# Nanobody mutations at the surface of a RimJ/RimL acetyltransferase

The target is a RimJ/RimL family N-acetyltransferase from Saccharopolyspora. The site combines an exposed helix face with neighbouring strands, the end of another helix and the C-terminal tail.

Target sequence: MRVRTAVQDDEPELARIVHTAWSPESSVFPRPPLDAPAFTEPVRPEDVLVAVENAHPLGFAKLVPSSLAQPKVGSVTAHVQLIYGCSVAPEHQGRGVGTALLHAIRQESVARGARRITLKVLGSNPRAQALYQRHGYRVEGTLRGELFLQGDYVDDVLMALDLDSGA

Starting nanobody (VHH): EVQLVESGGGLVQAGGSLRLFCAASGFTVGDNLMAWLRQAPGKRREWVALISSLGRIKYAKSVKDRFTISRDNAKNTVSLQMNSLKPEDTAIYFCAKIDLYKGKSSISWGQGTQVTVSS

Predicted structure:
Amino acid sequence: MRVRTAVQDDEPELARIVHTAWSPESSVFPRPPLDAPAFTEPVRPEDVLVAVENAHPLGFAKLVPSSLAQPKVGSVTAHVQLIYGCSVAPEHQGRGVGTALLHAIRQESVARGARRITLKVLGSNPRAQALYQRHGYRVEGTLRGELFLQGDYVDDVLMALDLDSGA
Amino acid sequence: EVQLVESGGGLVQAGGSLRLFCAASGFTVGDNLMAWLRQAPGKRREWVALISSLGRIKYAKSVKDRFTISRDNAKNTVSLQMNSLKPEDTAIYFCAKIDLYKGKSSISWGQGTQVTVSS
């Protein structure tokens, strides 16, 4: 298993992974169709990290500048990368795919000059929260009841990893 | 065991070129964040160039457009092509493997290779 940046030809398989991995506990959106675009502006293929085995995608994560989510303050957040979605194909869950993606995210964020990696995770998704915590991410805040999903109010949990400047 | 062996250093006139090589053993270069650092006499070690496992490259401002980092996964090597060399580039150059764990970095590096640029 290795991680690479995506190419345009990955789009059908990435779309399949999002469709099949979707759950009401992990996403603010309805289940996307199988033909939903994986690369919509401003997300480009080089912003997408794909875990592969025998050339076959197992999962992916989008790693973008924080300014994608907060464009009005983009000039002062240049040191922050955002995990903007992470999906592992259900048939490949429990095989260390998420761990491989998070390892590559750390390396790529350092190479991009980042000092922080941030993300949001639903309060209804304790498995994702536990994965990030095992990798040194800490909860920085909880927006209680921020989201109304599937007839319930759901917390939006803010997590971050500080990267040391150690070299 | 992780080992990094730098070579290709030497004496060169200002404006000249030199190519450094780093032979790695005990790990796969292509799976890791690799870097070149340098230390001039009386100064702290500073980073020069980085290459991530995904192929993203970053240069220090002082060497951008003059130096090129590359890797050869088949030979398990990292190289640094240094062009338009200046006397201030005089330093011991180190190849490094940067390990990241929970946001903390640790660095493995070799013995270094001396680069001396004369005016």
């Amino acid at each position: 298993m290795r991680v690479r940046t995506a190419v345009q030809d990955d789009e059908p398989e990435l779309a399949r992974i999002v469709h099949t991995a979707w759950s009401p506990e992990s996403s603010v959106f309805p289940r996307p169709p199988l033909d939903a675009p994986a690369f919509t502006e401003p997300v480009r293929p080089e912003d997408v990290l794909v875990a592969v085995e025998n050339a076959h995608p197992l999962g992916f994560a989008k790693l973008v500048p924080s300014s994608l989510a907060q464009p009005k303050v983009g000039s002062v957040t240049a040191h922050v990368q955002l995990i903007y979605g992470c999906s592992v194909a259900p048939e490949h869950q429990g095989r260390g795919v998420g761990t491989a993606l998070l390892h590559a995210i750390r390396q790529e964020s350092v190479a991009r000059g980042a000092r922080r990696i941030t993300l949001k995770v639903l309060g209804s998704n304790p498995r994702a929260q536990a994965l990030y915590q095992r990798h040194g991410y800490r909860v920085e805040g909880t927006l209680r009841g921020e989201l109304f999903l599937q007839g319930d109010y759901v917390d939006d949990v803010l997590m971050a990893l500080d990267l040391d400047s150690g070299a | 065991e992780v080992q990094l062996v730098e070579s290709g250093g030497g004496l060169v006139q200002a404006g000249g070129s030199l190519r450094l090589f780093c032979a790695a053993s005990g790990f796969t270069v292509g799976d890791n964040l690799m870097a070149w650092l340098r230390q001039a006499p009386g100064k702290r070690r500073e980073w020069v160039a980085l290459i991530s496992s995904l192929g993203r490259i970053k240069y220090a401002k002082s060497v951008k457009d003059r130096f090129t980092i590359s890797r050869d996964n088949a030979k398990n090597t990292v190289s640094l092509q240094m062009n338009s060399l200046k006397p201030e580039d005089t330093a011991i150059y180190f190849c490094a493997k940067i390990d990241l764990y929970k946001g903390k970095s640790s660095i493995s590096w070799g013995q270094g290779t001396q680069v001396t640029v004369s005016s």

The central target helix presents Arg106, Gln107, Glu108, Val110, Ala111 and Arg112. Around it lie a patch containing Val3 and Leu49, the helix end at His135 and Gly136, and Asp164 in the tail. Numbering runs sequentially along each chain and follows no antibody scheme.

All structures and outcomes here come from computation, with nothing measured at the bench. Each mutation is made in the working design, meaning the best so far, and compared with it.

## 1. L33S

L33S in CDR1 gives a poorer predicted binder. Leu33 rests against target Gln107 and Val110 and makes a backbone hydrogen bond to Gln107. The serine variant cannot be placed reliably, plausibly because a small polar side chain leaves that part of the helix uncovered.

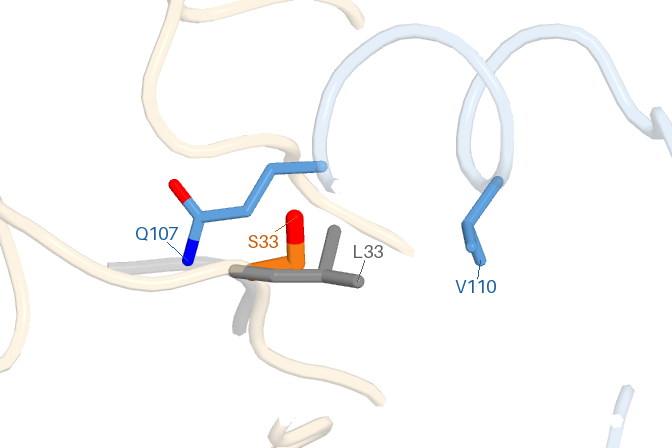
L33S beside target Gln107 and Val110, with the old side chain gray, the new one orange and target residues blue. In every panel, a dashed line is a polar contact in that particular model; only those that persist from model to model count as bonds in the text.

## 2. I57K

With I57K in CDR2, the modelled interaction gets stronger, and Lys57 joins the working design. Neither side chain touches the target consistently, but the binder's adjacent Lys58 now meets target Gly113. The benefit may be indirect, through a shift in the loop.

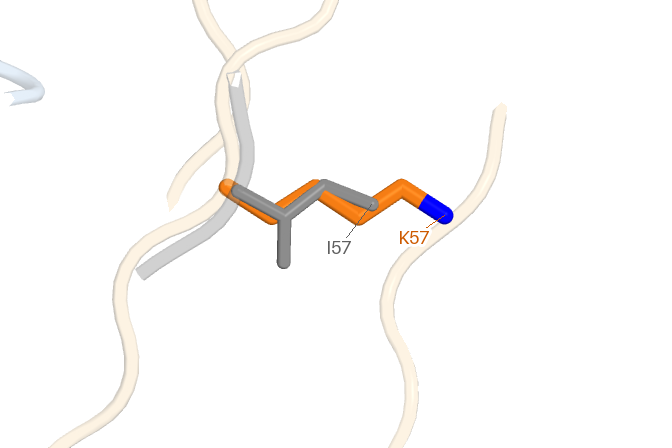
I57K, with no target residue near enough to be drawn.

## 3. S105R

S105R in CDR3 is predicted to be harmless but no improvement, so serine stays. Its hydrogen bond to the backbone of target Gly166 gives way to arginine lying against Asp164, while binder Lys58 loses contact with target Gly113. These changes may simply cancel.

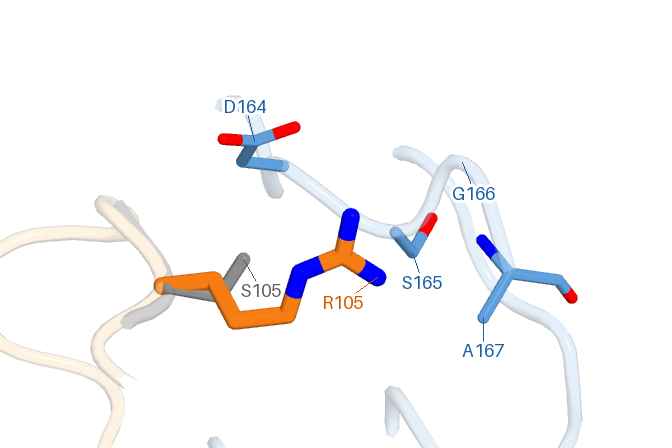
S105R with target Asp164, Ser165, Gly166 and Ala167.

## 4. K102E

K102E in CDR3 is a large predicted loss. Lys102 sits against target His135 and Gly136, whereas the glutamate variant finds no dependable binding arrangement. The C-terminal end of a helix exposes carbonyl oxygens, which may explain why a positive side chain suits this spot better than a negative one.

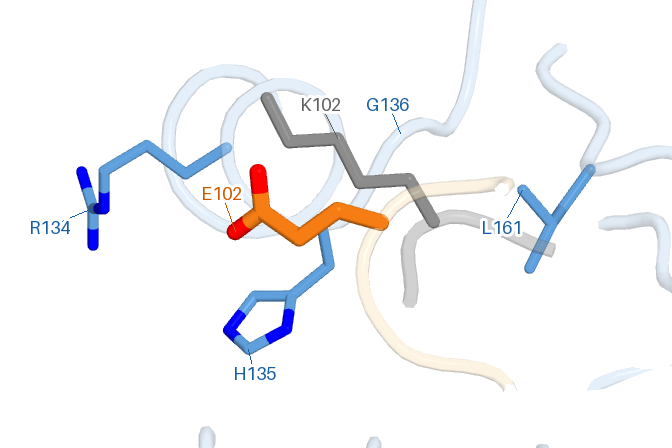
K102E laid onto the earlier design's pose, with target Arg134, His135, Gly136 and Leu161.

## 5. K58R

K58R in CDR2 is predicted to be advantageous and is carried forward alongside I57K. Lysine contacts only target Gly113, while arginine reaches Ala111 as well. The charge is unchanged, so the likely benefit is the longer reach and broad, flat guanidinium group.

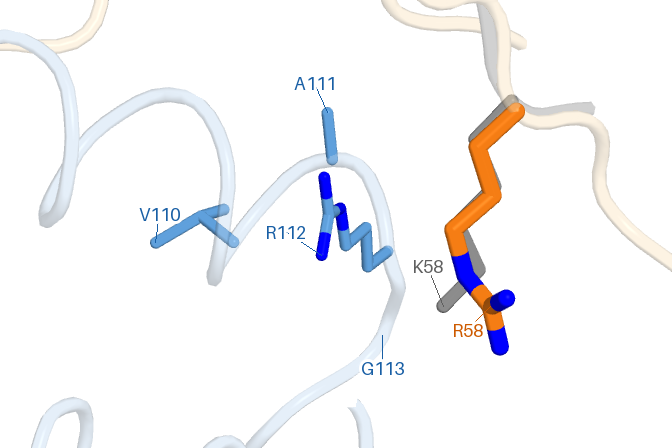
K58R with target Val110, Ala111, Arg112 and Gly113.

## 6. S105F

The modelled interaction is essentially unchanged by S105F, which is not kept. In the current working design, Ser105 has no consistent partner, whereas phenylalanine lies against target Val110, Leu163, Asp164 and Ala167. The contacts do not explain why this extra packing earns nothing.

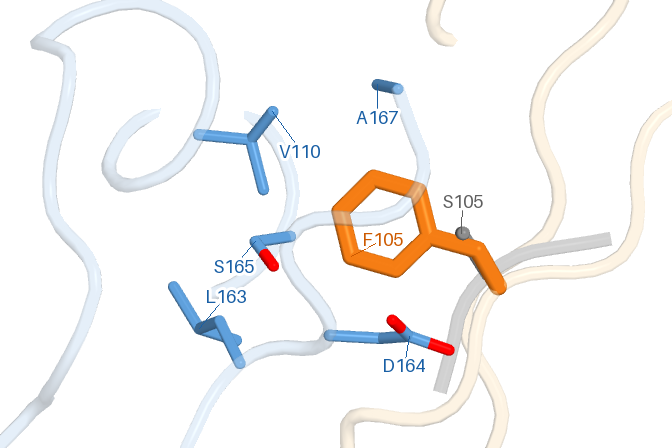
S105F among target Val110, Leu163, Asp164, Ser165 and Ala167.

## 7. K102E

Repeated with Arg58 in place, K102E again makes a much poorer predicted binder. Replacing the lysine that lies on target His135 and Gly136 once more leaves the complex uncertain. The CDR2 change evidently cannot offset this charge reversal.

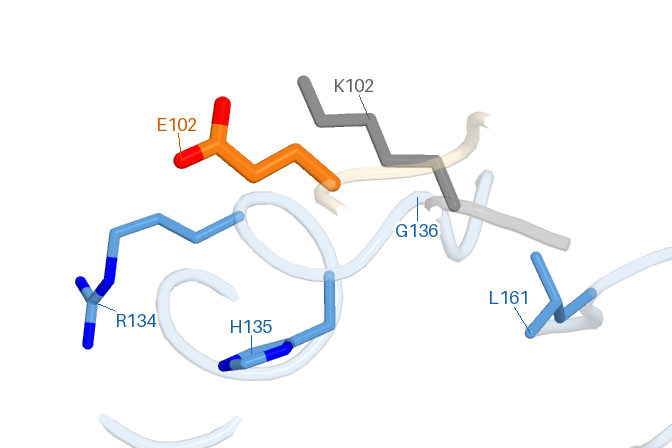
K102E near target Arg134, His135, Gly136 and Leu161.

## 8. L54I

L54I in CDR2 is predicted to be harmful. Leucine nestles among target Val3, Arg4, Leu49 and Glu108, and isoleucine retains only Val3 and Glu108. The two are isomers, so shape is the probable cause: branching nearer the backbone seems to fill this patch less well.

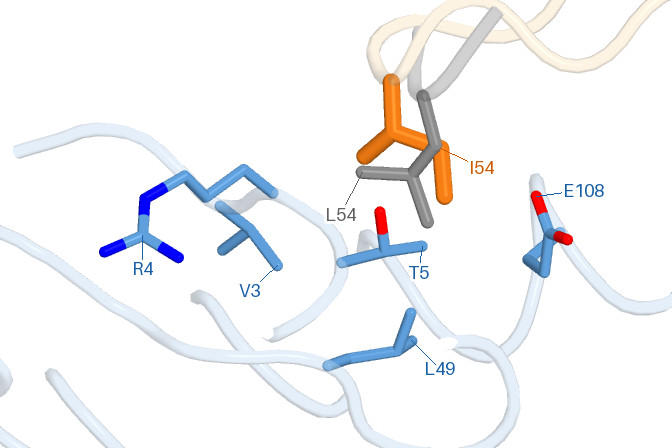
L54I with target Val3, Arg4, Thr5, Leu49 and Glu108.

## 9. G103N

The modelled interaction gets far weaker with G103N in CDR3. Here glycine only grazes target Arg106 and the stretch from Leu161 to Asp164, while asparagine brushes Arg106, Gly136 and Arg138. Binder Lys102 gains a backbone hydrogen bond to target Arg106 but leaves Gly136, and binder Ser53 loses its backbone hydrogen bond to target Gln107. Adding a side chain appears to reseat the loop, with effects reaching CDR2.

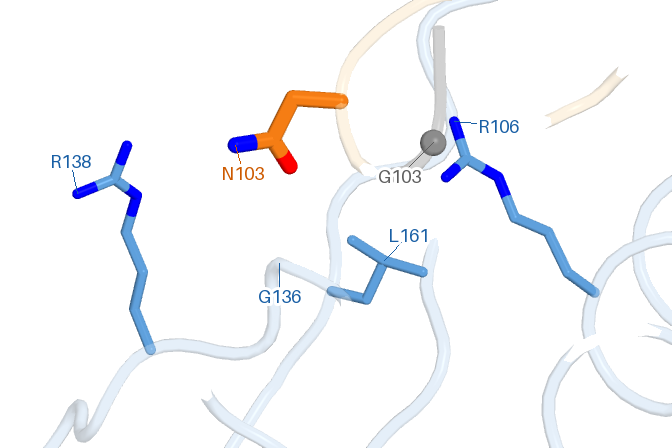
G103N, with the old binder laid onto the new pose, near target Arg106, Gly136, Arg138 and Leu161.

## 10. R56V

R56V in CDR2 is a predicted loss. Arg56 forms a salt bridge with target Glu108 and lies along Ala111 and Arg112, while valine merely touches Glu108. Backbone hydrogen bonds from binder Asp31 and Ser53 to target Gln107 also disappear. Arginine's reach and ion pair apparently outweigh any repulsion from target Arg112.

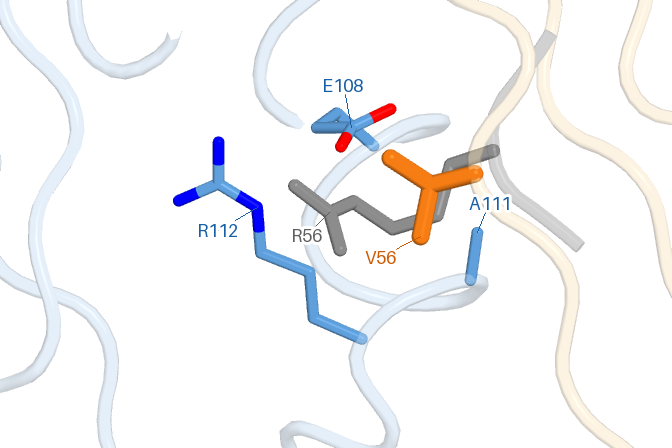
R56V facing target Glu108, Ala111 and Arg112.

## 11. Y101P

Y101P in CDR3 yields a better predicted binder and enters the working design. Neither residue keeps a contact with the target, but the binder's neighbouring Leu100 now reaches target Ser165. Proline restricts the backbone and may hold the loop in a favorable shape.

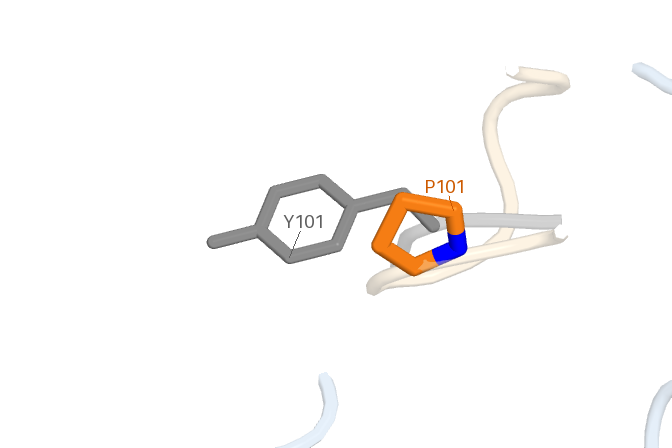
Y101P, with no target residue within drawing range.

## 12. G103Y

G103Y is predicted to be severely damaging. In the working design, Gly103 hydrogen-bonds to target Asp164 backbone to backbone, and the tyrosine variant has no trustworthy placement. Taken with the asparagine result, this suggests either too little room for a side chain or a backbone geometry that needs glycine.

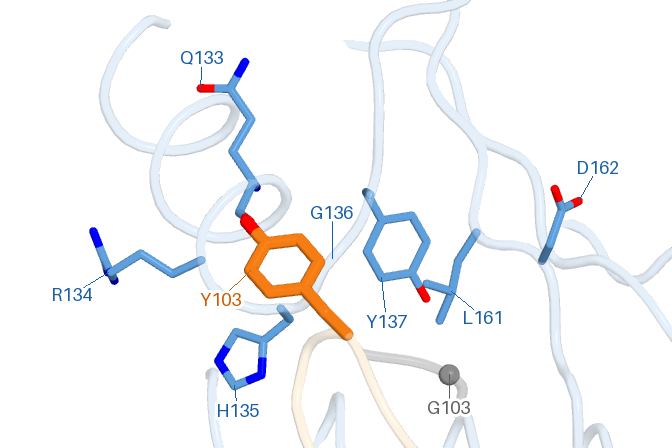
G103Y laid onto the earlier design's pose, with target Gln133 through Tyr137, Leu161 and Asp162.

## 13. L33I

A large predicted loss follows from L33I. Leucine covers target Gln107 and Val110, but with isoleucine the nanobody cannot be positioned with confidence. Since both serine and isoleucine fall short, the position seems to need leucine's shape as well as its hydrophobicity.

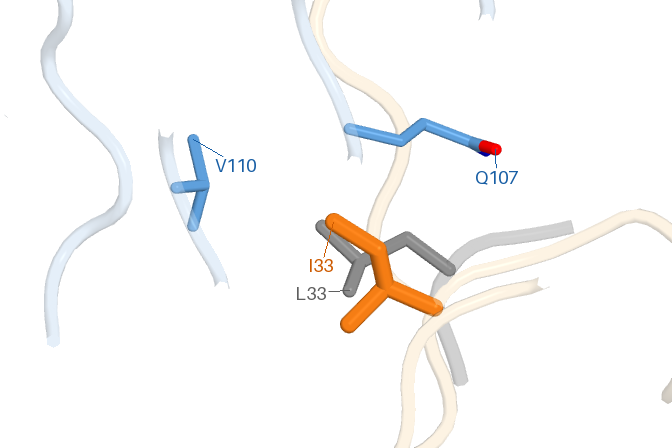
L33I next to target Gln107 and Val110.

## 14. S105D

S105D makes the modelled interaction much weaker. Ser105 now hydrogen-bonds to the backbone of target Asp164 through both its own backbone and its hydroxyl, and touches Ser165. Aspartate keeps none of this. Binder Trp47 also loses target Ala167, and binder Lys102 loses His135 and Gly136. Repulsion from target Asp164 is a reasonable inference, as arginine and phenylalanine are tolerated.

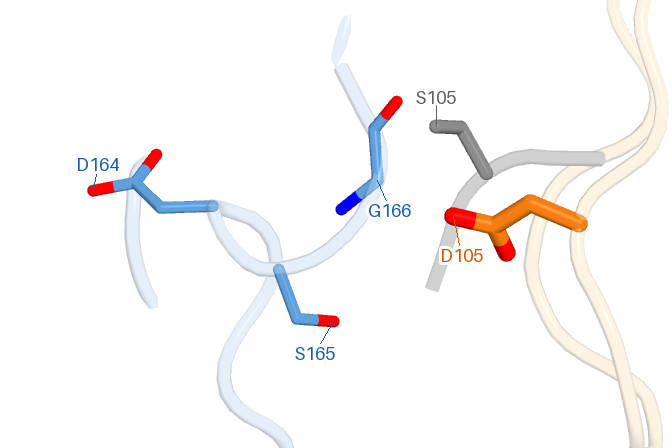
S105D with target Asp164, Ser165 and Gly166.

## 15. S105M

S105M is predicted to be tolerated, with no gain, so the working design stands. Methionine makes a backbone hydrogen bond to target Asp164 and lies against it and Ser165, while binder Leu100 loses its Ser165 contact. The serine hydroxyl therefore looks dispensable.

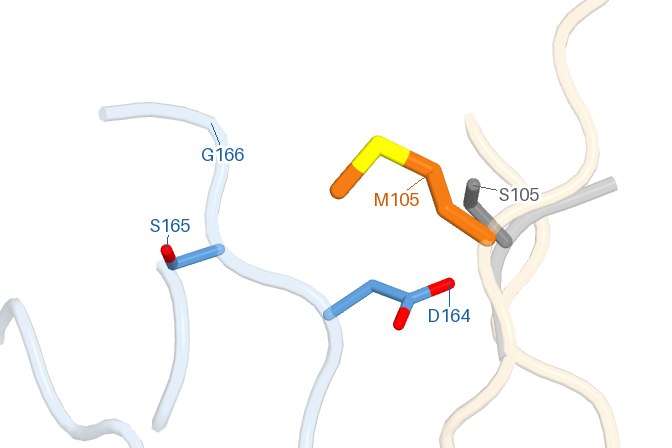
S105M beside target Asp164, Ser165 and Gly166.

## 16. D31N

Predicted binding stays about level with D31N in CDR1, and the mutation is not adopted. Aspartate only skims target Arg2 and Gln107, whereas the asparagine residue makes backbone hydrogen bonds to target His103 and Gln107. The contacts leave it unclear why these bring no benefit.

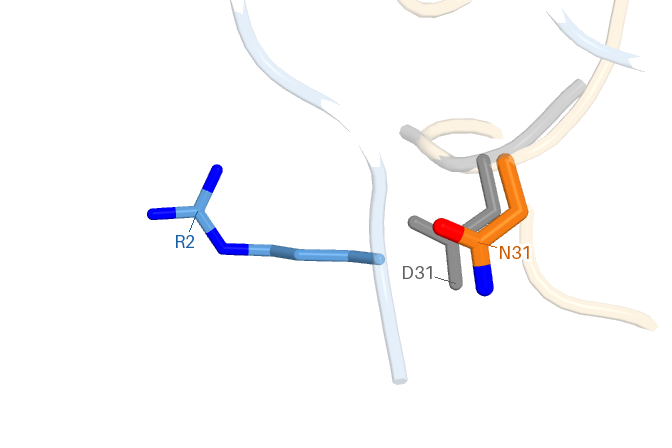
D31N near target Arg2.

## The best design and what the target wants

The best design is I57K/K58R/Y101P, a far better predicted binder than the start, although its modelled interface is only moderately confident.

Final sequence: EVQLVESGGGLVQAGGSLRLFCAASGFTVGDNLMAWLRQAPGKRREWVALISSLGRKRYAKSVKDRFTISRDNAKNTVSLQMNSLKPEDTAIYFCAKIDLPKGKSSISWGQGTQVTVSS

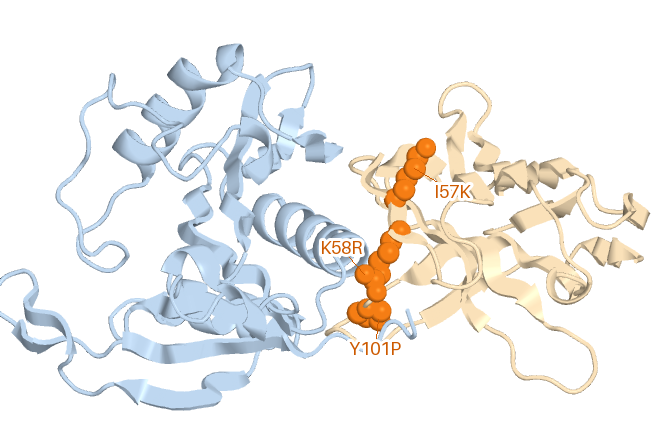
The final complex, with the target pale blue, the binder pale orange and the I57K/K58R/Y101P side chains as orange spheres.

Along the target helix, the predictions favor binder Leu33 over Gln107 and Val110, binder Arg56 paired with Glu108, and binder Arg58 against Ala111 and Gly113. Binder Leu54 suits the adjoining Val3 and Leu49 patch. Binder Ser52, Ser53 and Leu100 also contact the helix, but their preferences are untested.

In CDR3, the predictions favor lysine at 102 beside target His135 and Gly136, and glycine at 103 against target Asp164. Binder Lys57 and Pro101 appear to help indirectly. Position 105 accepts polar, hydrophobic or positive side chains, and position 31 takes aspartate or asparagine.

The models argue against acidic residues at binder positions 102 and 105, added bulk at 103, and shortened side chains at 33 and 56. Even isoleucine is a poor predicted substitute for leucine at 33 or 54.